# Side chains along a strand edge: a minibinder for capsule O-acetyl transferase

The starting design is a 66-residue minibinder that lays two of its strands against strands of its target, capsule O-acetyl transferase. All structures and outcomes here are computed predictions, not experimental measurements.

Target: METITKLIIEDDVECRWLTVIFRGDNNYVRIHKNSKIKGDIVATKGSKVIIGRRTTIGAGFEVVTDKCNVTIGHDCMIARDVILRASDGHPIFDIHSKKRINWAKDIIISSYVWVGRNVSIMKGVSVGSGSVIGYGSIVTKDVPSMCAAAGNPAKIIKRNIIWARTDKAELISDDKRCSSYHAKLTQ

Starting binder: MKVESRNGDLELEIPIKDKEKVKEAQKKIDELSKEWKEKGSKDFYEKLLDILEEAGLKDDIKIIKE

Predicted structure:
């Protein structure tokens, strides 16, 4: 039976200061074209980590997996010092059942998500497209599409929003990427 | 590229543009893997990265399999 671990870095990826650590077998990491990534990816025991096209990730980024998957979609803006912890590492047991209760769970960041600086996203969380996570937040529950969330733990603070990468946009129509996602998400 | 190791195989698809340098790198990797199977080495992945850099892998990328 094949036990291959695979790393794919597509064309036109900027990956300065990237460390990829594989632990165990059957791990898969793919960084799609035109993305920019720095930081550490730790893929353990059959984990997959996927970084979508044109996603930019600042310094200090960390992804930790263990028998689970982390996906970041296309066109995301991930600021520096963002941590995705799909695994707690050490076990926590229920004292009556004597069974572990803190298994790793997937993290899914959909396309066109803005994650602010110093944000931590915890195991099992999904962040919907078009959403914004405010600076310094600890995200422990799902964030729906086109929502802003912030705090520790993060709470939804605005709904029916979308963001643009350029600081010069005054209208959604002033940013082509924002316009495209607005159209897709409000169909 | 394939990297045979004591800890399981690693398959790399990385953006090295010169196809002849990829072929040269694969030959060096195969020789390195053969040496590692005989002796083991903590330096294996450092030597692997040296081969990839010589072949044209830019940027500071570190790849480790444990």
């Amino acid at each position: 039976m094949e036990t291959i671990t695979k790393l794919i870095i597509e064309d036109d990826v900027e990956c300065r200061w990237l460390t990829v650590i594989f632990r165990g077998d059957n791990n898969y990491v793919r960084i799609h074209k035109n993305s920019k990534i720095k930081g550490d990816i730790v893929a353990t025991k059959g984990s997959k980590v996927i970084i979508g096209r044109r996603t930019t990730i600042g310094a200090g980024f960390e992804v930790v997996t263990d028998k689970c998957n982390v996906t970041i979609g296309h066109d995301c803006m991930i600021a520096r010092d963002v941590i995705l912890r799909a695994s707690d590492g050490h076990p926590i047991f229920d004292i009556h059942s004597k069974k572990r209760i803190n298994w790793a769970k997937d993290i899914i960041i959909s396309s066109y998500v803005w994650v602010g600086r110093n944000v931590s996203i915890m195991k099992g969380v999904s962040v919907g497209s078009g959403s914004v996570i405010g600076y310094g937040s600890i995200v422990t529950k799902d964030v729906p599409s086109m929502c802003a969330a912030a705090g520790n733990p993060a709470k939804i603070i605005k709904r029916n929003i979308i963001w643009a990468r350029t600081d010069k946009a005054e209208l959604i129509s002033d940013d082509k990427r924002c316009s495209s996602y607005h159209a897709k998400l409000t169909q | 590229m394939k990297v045979e190791s004591r800890n399981g195989d690693l398959e790399l698809e990385i953006p090295i543009k010169d196809k002849e340098k990829v072929k040269e790198a694969q030959k060096k990797i195969d020789e390195l893997s053969k040496e590692w199977k005989e002796k083991g080495s903590k330096d294996f992945y450092e030597k692997l990265l040296d081969i990839l850099e010589e072949a044209g892998l830019k940027d500071d990328i570190k790849i480790i399999k444990e």

The binder's second strand forms backbone hydrogen bonds with target T5, L7 and I9, while its third pairs with the target stretch from W17 to G24. Each trial makes one replacement in the parent, the best binder so far.

## K65L

What happens when leucine replaces K65 in the binder's third strand? K65L comes out ahead in the prediction and becomes the parent. Lysine rests against target F22 and forms a salt bridge with target D25. Leucine keeps only the F22 contact, suggesting that a nonpolar partner for the ring matters more than the charge pair. Binder L10 and E66 also gain contacts with target K6 and I21, respectively.

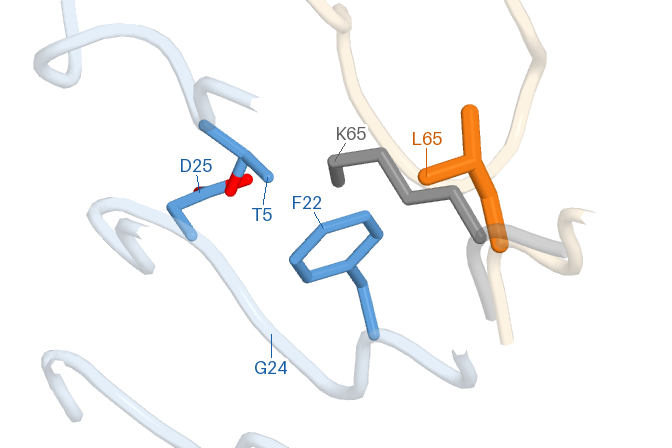
K65L beside target T5, F22, G24 and D25, with the old side chain gray, the new one orange and target residues blue. Each close-up shows one of several predicted models, with close polar atoms joined by dashes; the description keeps to bonds found in a majority of the models.

## E11Q

How does the second strand respond to E11Q? The variant comes out far behind in the prediction. Glutamate touches target I4 and K6 and forms a salt bridge with the latter, whereas the glutamine variant cannot be placed reliably. Since the two side chains are similar in shape, the lost charge is the likely cause.

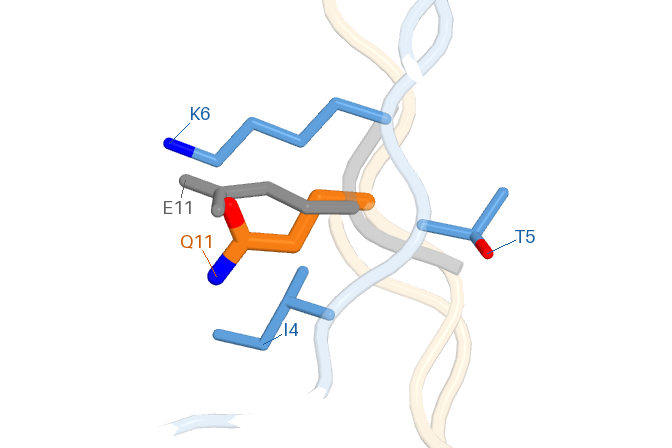
E11Q with target I4, T5 and K6.

## E13K

What does a charge reversal, E13K, do further along? It puts the design far behind, with no dependable binding pose. In the parent, E13 lies against target I8 and also pairs with target K6, so lysine probably turns an attraction into repulsion.

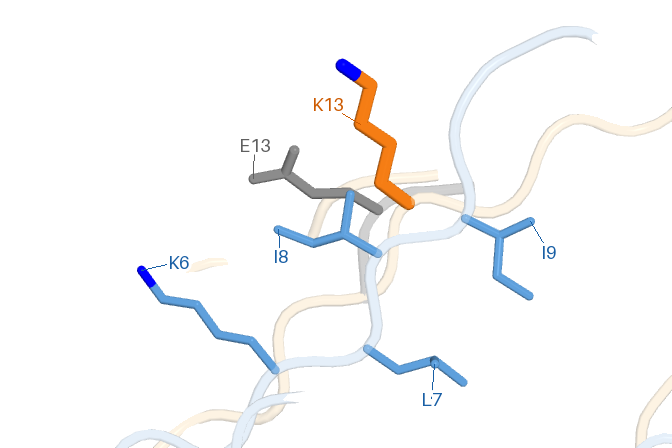
E13K alongside target K6, L7, I8 and I9.

## G8R

What if a loop glycine becomes arginine? G8R comes out far behind in the prediction. Glycine only grazes target D25, while arginine forms a salt bridge with it and a hydrogen bond to the target's G24 backbone. However, binder P15 loses contact with target E10 and D11. The loop may need glycine's backbone freedom more than the added bonds.

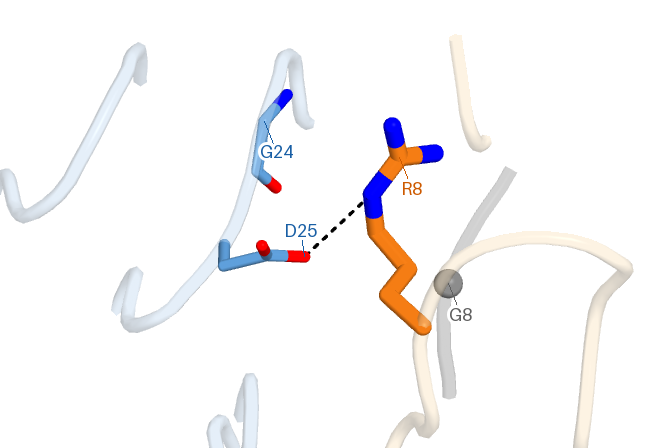
G8R near target G24 and D25.

## D9Y

How does an aromatic ring fare early in the second strand? D9Y comes out behind the parent. Both aspartate and tyrosine lean on target I4, and binder P15 loses its contact with target E10. These small differences leave the cause unclear.

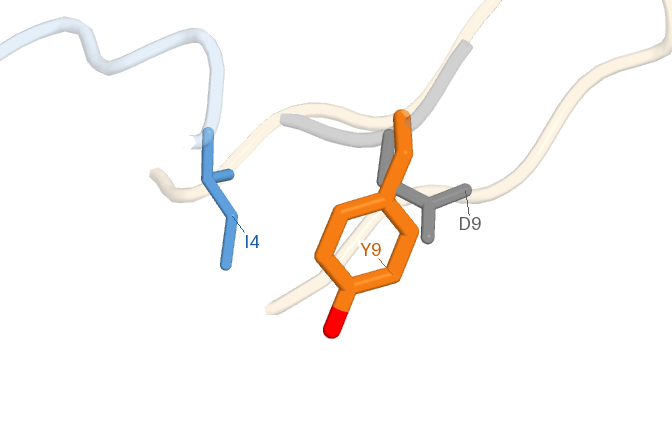
D9Y next to target I4.

## D9H

And a smaller ring, with D9H? The prediction puts it far behind. The contact with target I4 gives way to a backbone hydrogen bond with target T5. Both rings remove a short, negative side chain, which this position may prefer, though the contacts do not show why.

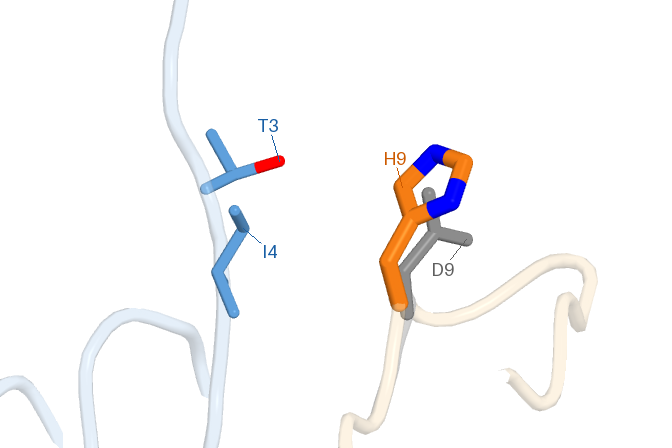
D9H with target T3 and I4.

## V22A

What follows from V22A, in the binder's first helix? This variant comes out far behind. Neither residue touches the target steadily, yet binder L10, P15 and D60 lose contacts with target K6, D11 and W17, respectively, and binder D9 approaches the like-charged target E2. Valine plausibly supports the fold that positions both strands.

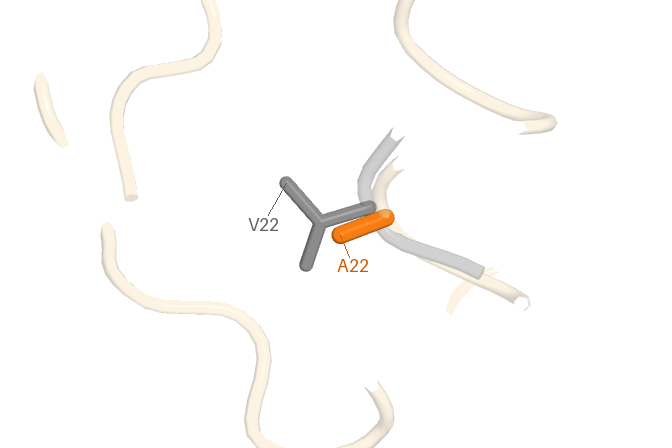
V22A, with the old binder laid onto the new pose and no target residue close enough to draw.

## E66L

How does leucine do as the binder's last residue? E66L lands far behind in the prediction. It keeps the backbone bonds to target F22 and G24 and touches target I21 and R23, but the R23 salt bridge is gone. Binder L10 also loses target K6 and F22, and binder P15 loses target E10, so the cost may lie in a wider shift of the interface.

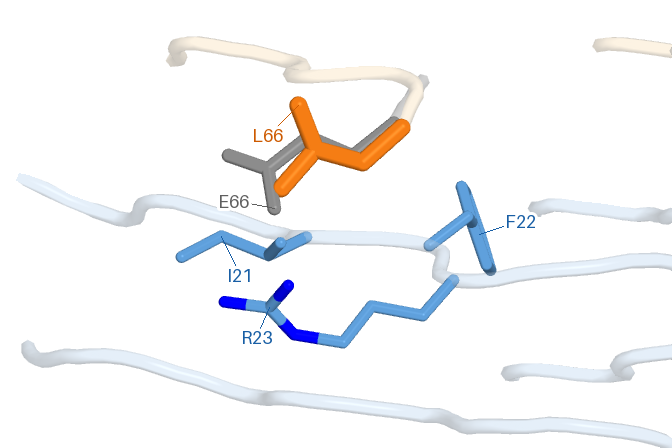
E66L beside target I21, F22 and R23.

## I14K

What does I14K do in the loop after the second strand? It comes out far behind. Isoleucine sits against target I9, while the lysine variant finds no reliable pose. Holding a charge against that nonpolar side chain, partly away from water, is probably costly.

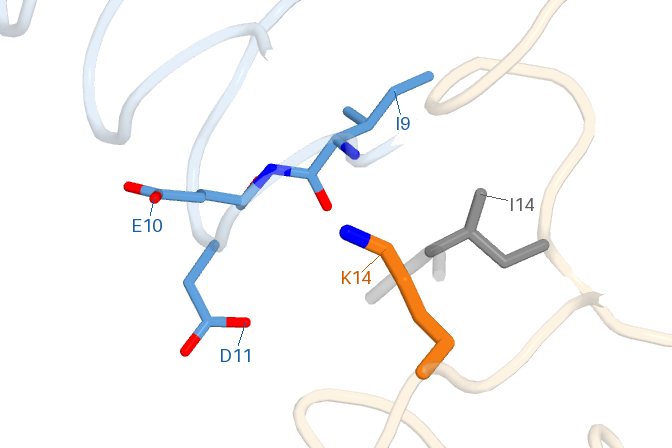
I14K laid onto the parent's pose, with target I9, E10 and D11.

## I14L

And leucine in the same place? I14L comes out ahead in the prediction and is carried forward. The contact with target I9 remains, although binder P15 loses target E10 and D11, and binder E66 loses its backbone bond to target G24. The contacts alone do not explain the gain, but leucine's different branching may fit this nonpolar spot more comfortably.

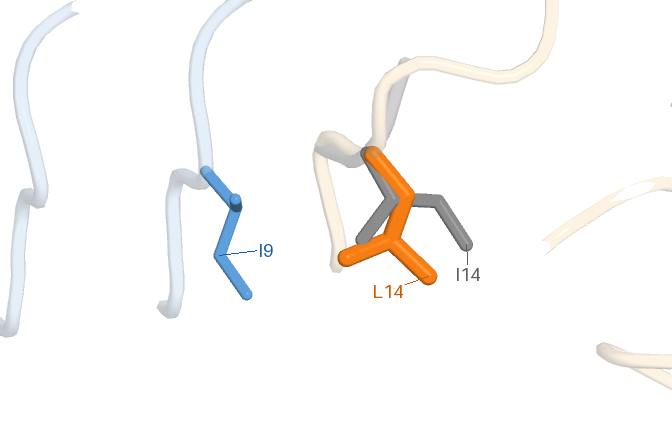
I14L against target I9.

## E66S

What happens with a small polar residue at the chain's end? E66S comes out about level, and the parent stays. Serine gives up the contact with target I21 and the salt bridge to target R23, while its backbone bonds to target F22 and G24. The bridge thus seems dispensable in this parent, and leucine's earlier setback may reflect its nonpolar bulk.

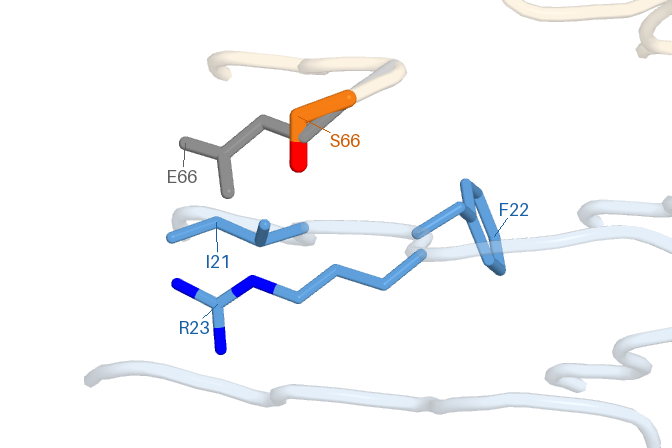
E66S with target I21, F22 and R23.

## I61L

What does moving a branch do in the third strand? I61L finishes roughly even in the prediction and is not kept. Isoleucine touches target I9 and C15, and leucine touches target I9 and L18, apparently trading one nonpolar contact for a comparable one.

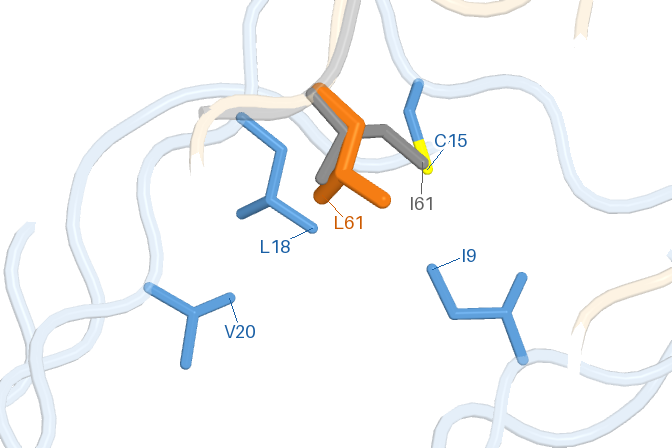
I61L among target I9, C15, L18 and V20.

## K62Q

How does removing the neighboring charge, with K62Q, turn out? It comes out about level, leaving the parent unchanged. Both residues lie against target T19 and make backbone bonds to target L18 and V20, none of which requires a charge.

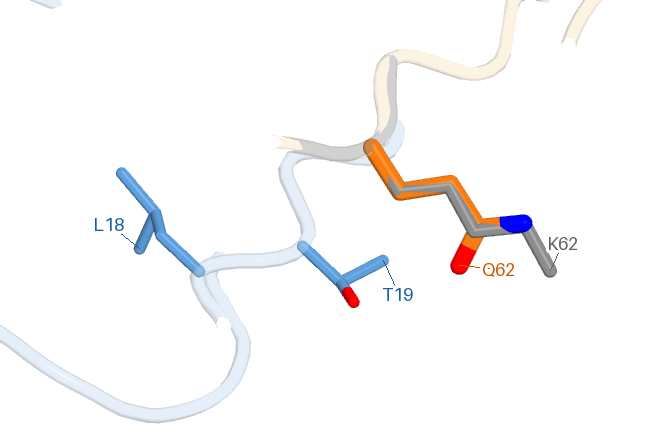
K62Q beside target L18 and T19.

## I61E

What if binder position 61 carries an acid? I61E falls far behind in the prediction. Where isoleucine meets target I9 and C15, glutamate leaves the binder without a trustworthy pose. Given that leucine is tolerated, this patch appears flexible about shape but unsuited to a negative charge.

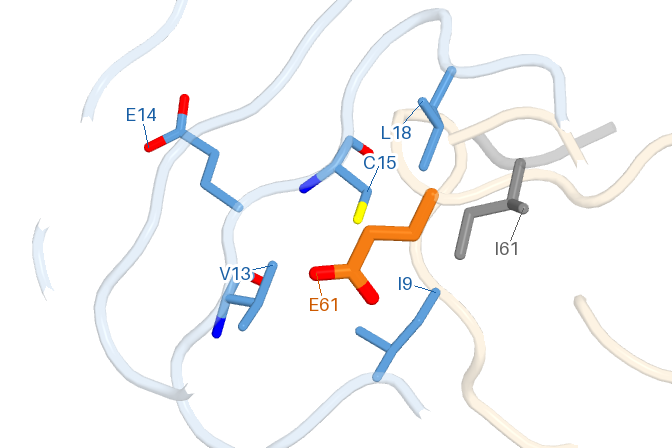
I61E laid onto the parent's pose, with target I9, V13, E14, C15 and L18.

## L10H

How does L10H affect the second strand? The design comes out far behind. Leucine reaches target T5, K6 and F22, spanning both target stretches, whereas histidine merely brushes T5. Losing that nonpolar link seems to outweigh a new contact between binder L14 and target L7 and a restored backbone bond between binder E66 and target G24.

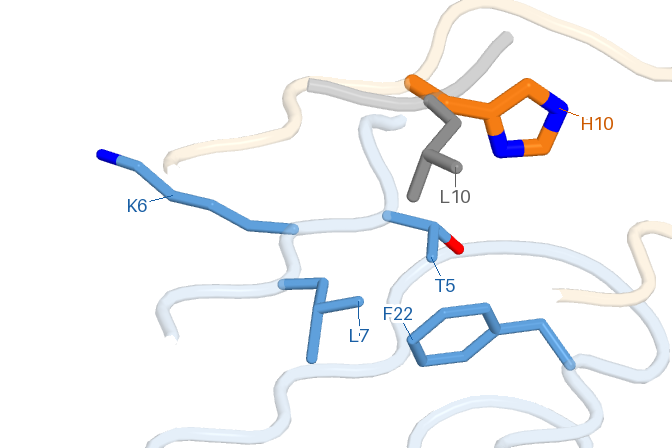
L10H with target T5, K6, L7 and F22.

## D59L

What comes of D59L, in the loop before the third strand? It comes out ahead in the prediction and becomes the parent. Aspartate touches target C15 and hydrogen-bonds to its backbone. Leucine gives up that bond but covers both C15 and target I9, probably a better match for this nonpolar patch. Binder I61 shifts from those residues to target L18, and binder D60 gains a hydrogen bond to the target's W17 backbone.

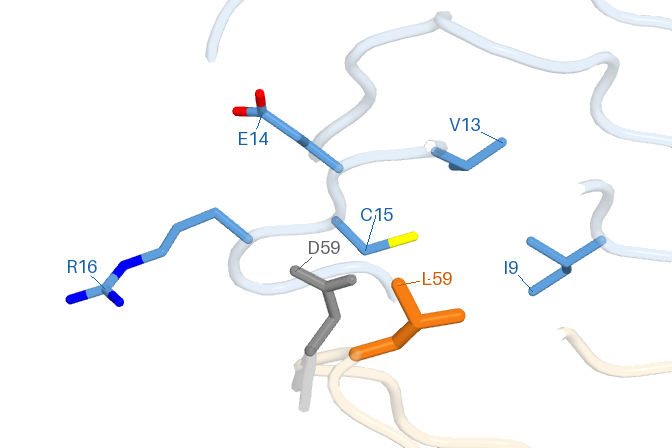
D59L near target I9, V13, E14, C15 and R16.

## P15R

What happens when a loop proline becomes arginine? P15R comes out far behind. Proline rests on target I9, while arginine touches target I8 and E10 and adds backbone bonds to target I9 and D11. It also brings its positive charge near target R30, and binder D60 loses its newly gained bond to target W17. Repulsion and a looser loop may outweigh the contacts gained here and elsewhere.

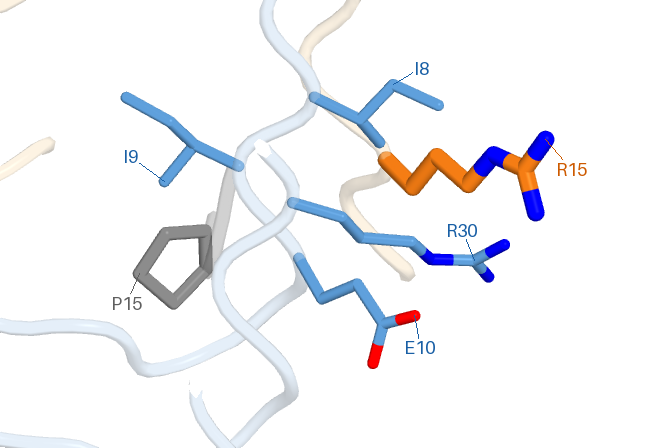
P15R, with the old binder laid onto the new pose, beside target I8, I9, E10 and R30.

## The final design and what the target favors

The best design carries K65L, I14L and D59L. It comes out far ahead of the start in the prediction, with a confidently modelled interface.

Final binder: MKVESRNGDLELELPIKDKEKVKEAQKKIDELSKEWKEKGSKDFYEKLLDILEEAGLKLDIKIILE

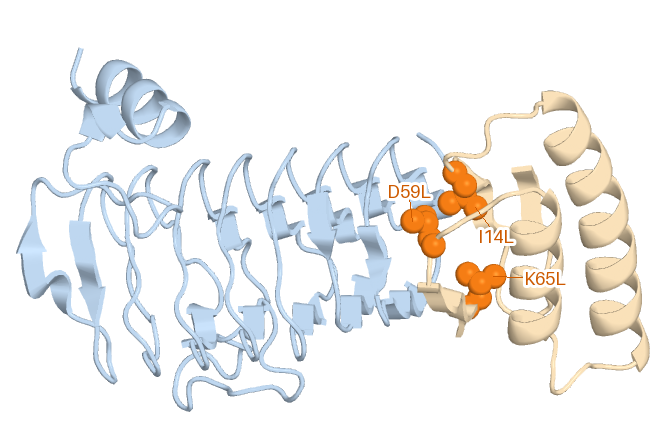
The final complex, with the target pale blue, the binder pale orange and side chains that differ from the start as orange spheres.

The predictions favor two strands paired with the target's backbone through binder positions 11, 13, 60, 62, 64 and 66. Around these they favor nonpolar side chains: leucines at binder 10 and 65 against target F22, leucines at 14 and 59 against target I9, and isoleucine or leucine at 61. Glutamate is preferred at binder 11 and 13, near target K6, whereas 62 tolerates glutamine and 66 serine.

They also favor keeping binder G8, D9, P15 and V22, even where a replacement offers new bonds. The changes to avoid are lysine at binder 14, glutamate at 61, histidine at 10, leucine at 66, and removing or reversing the negative charges near target K6.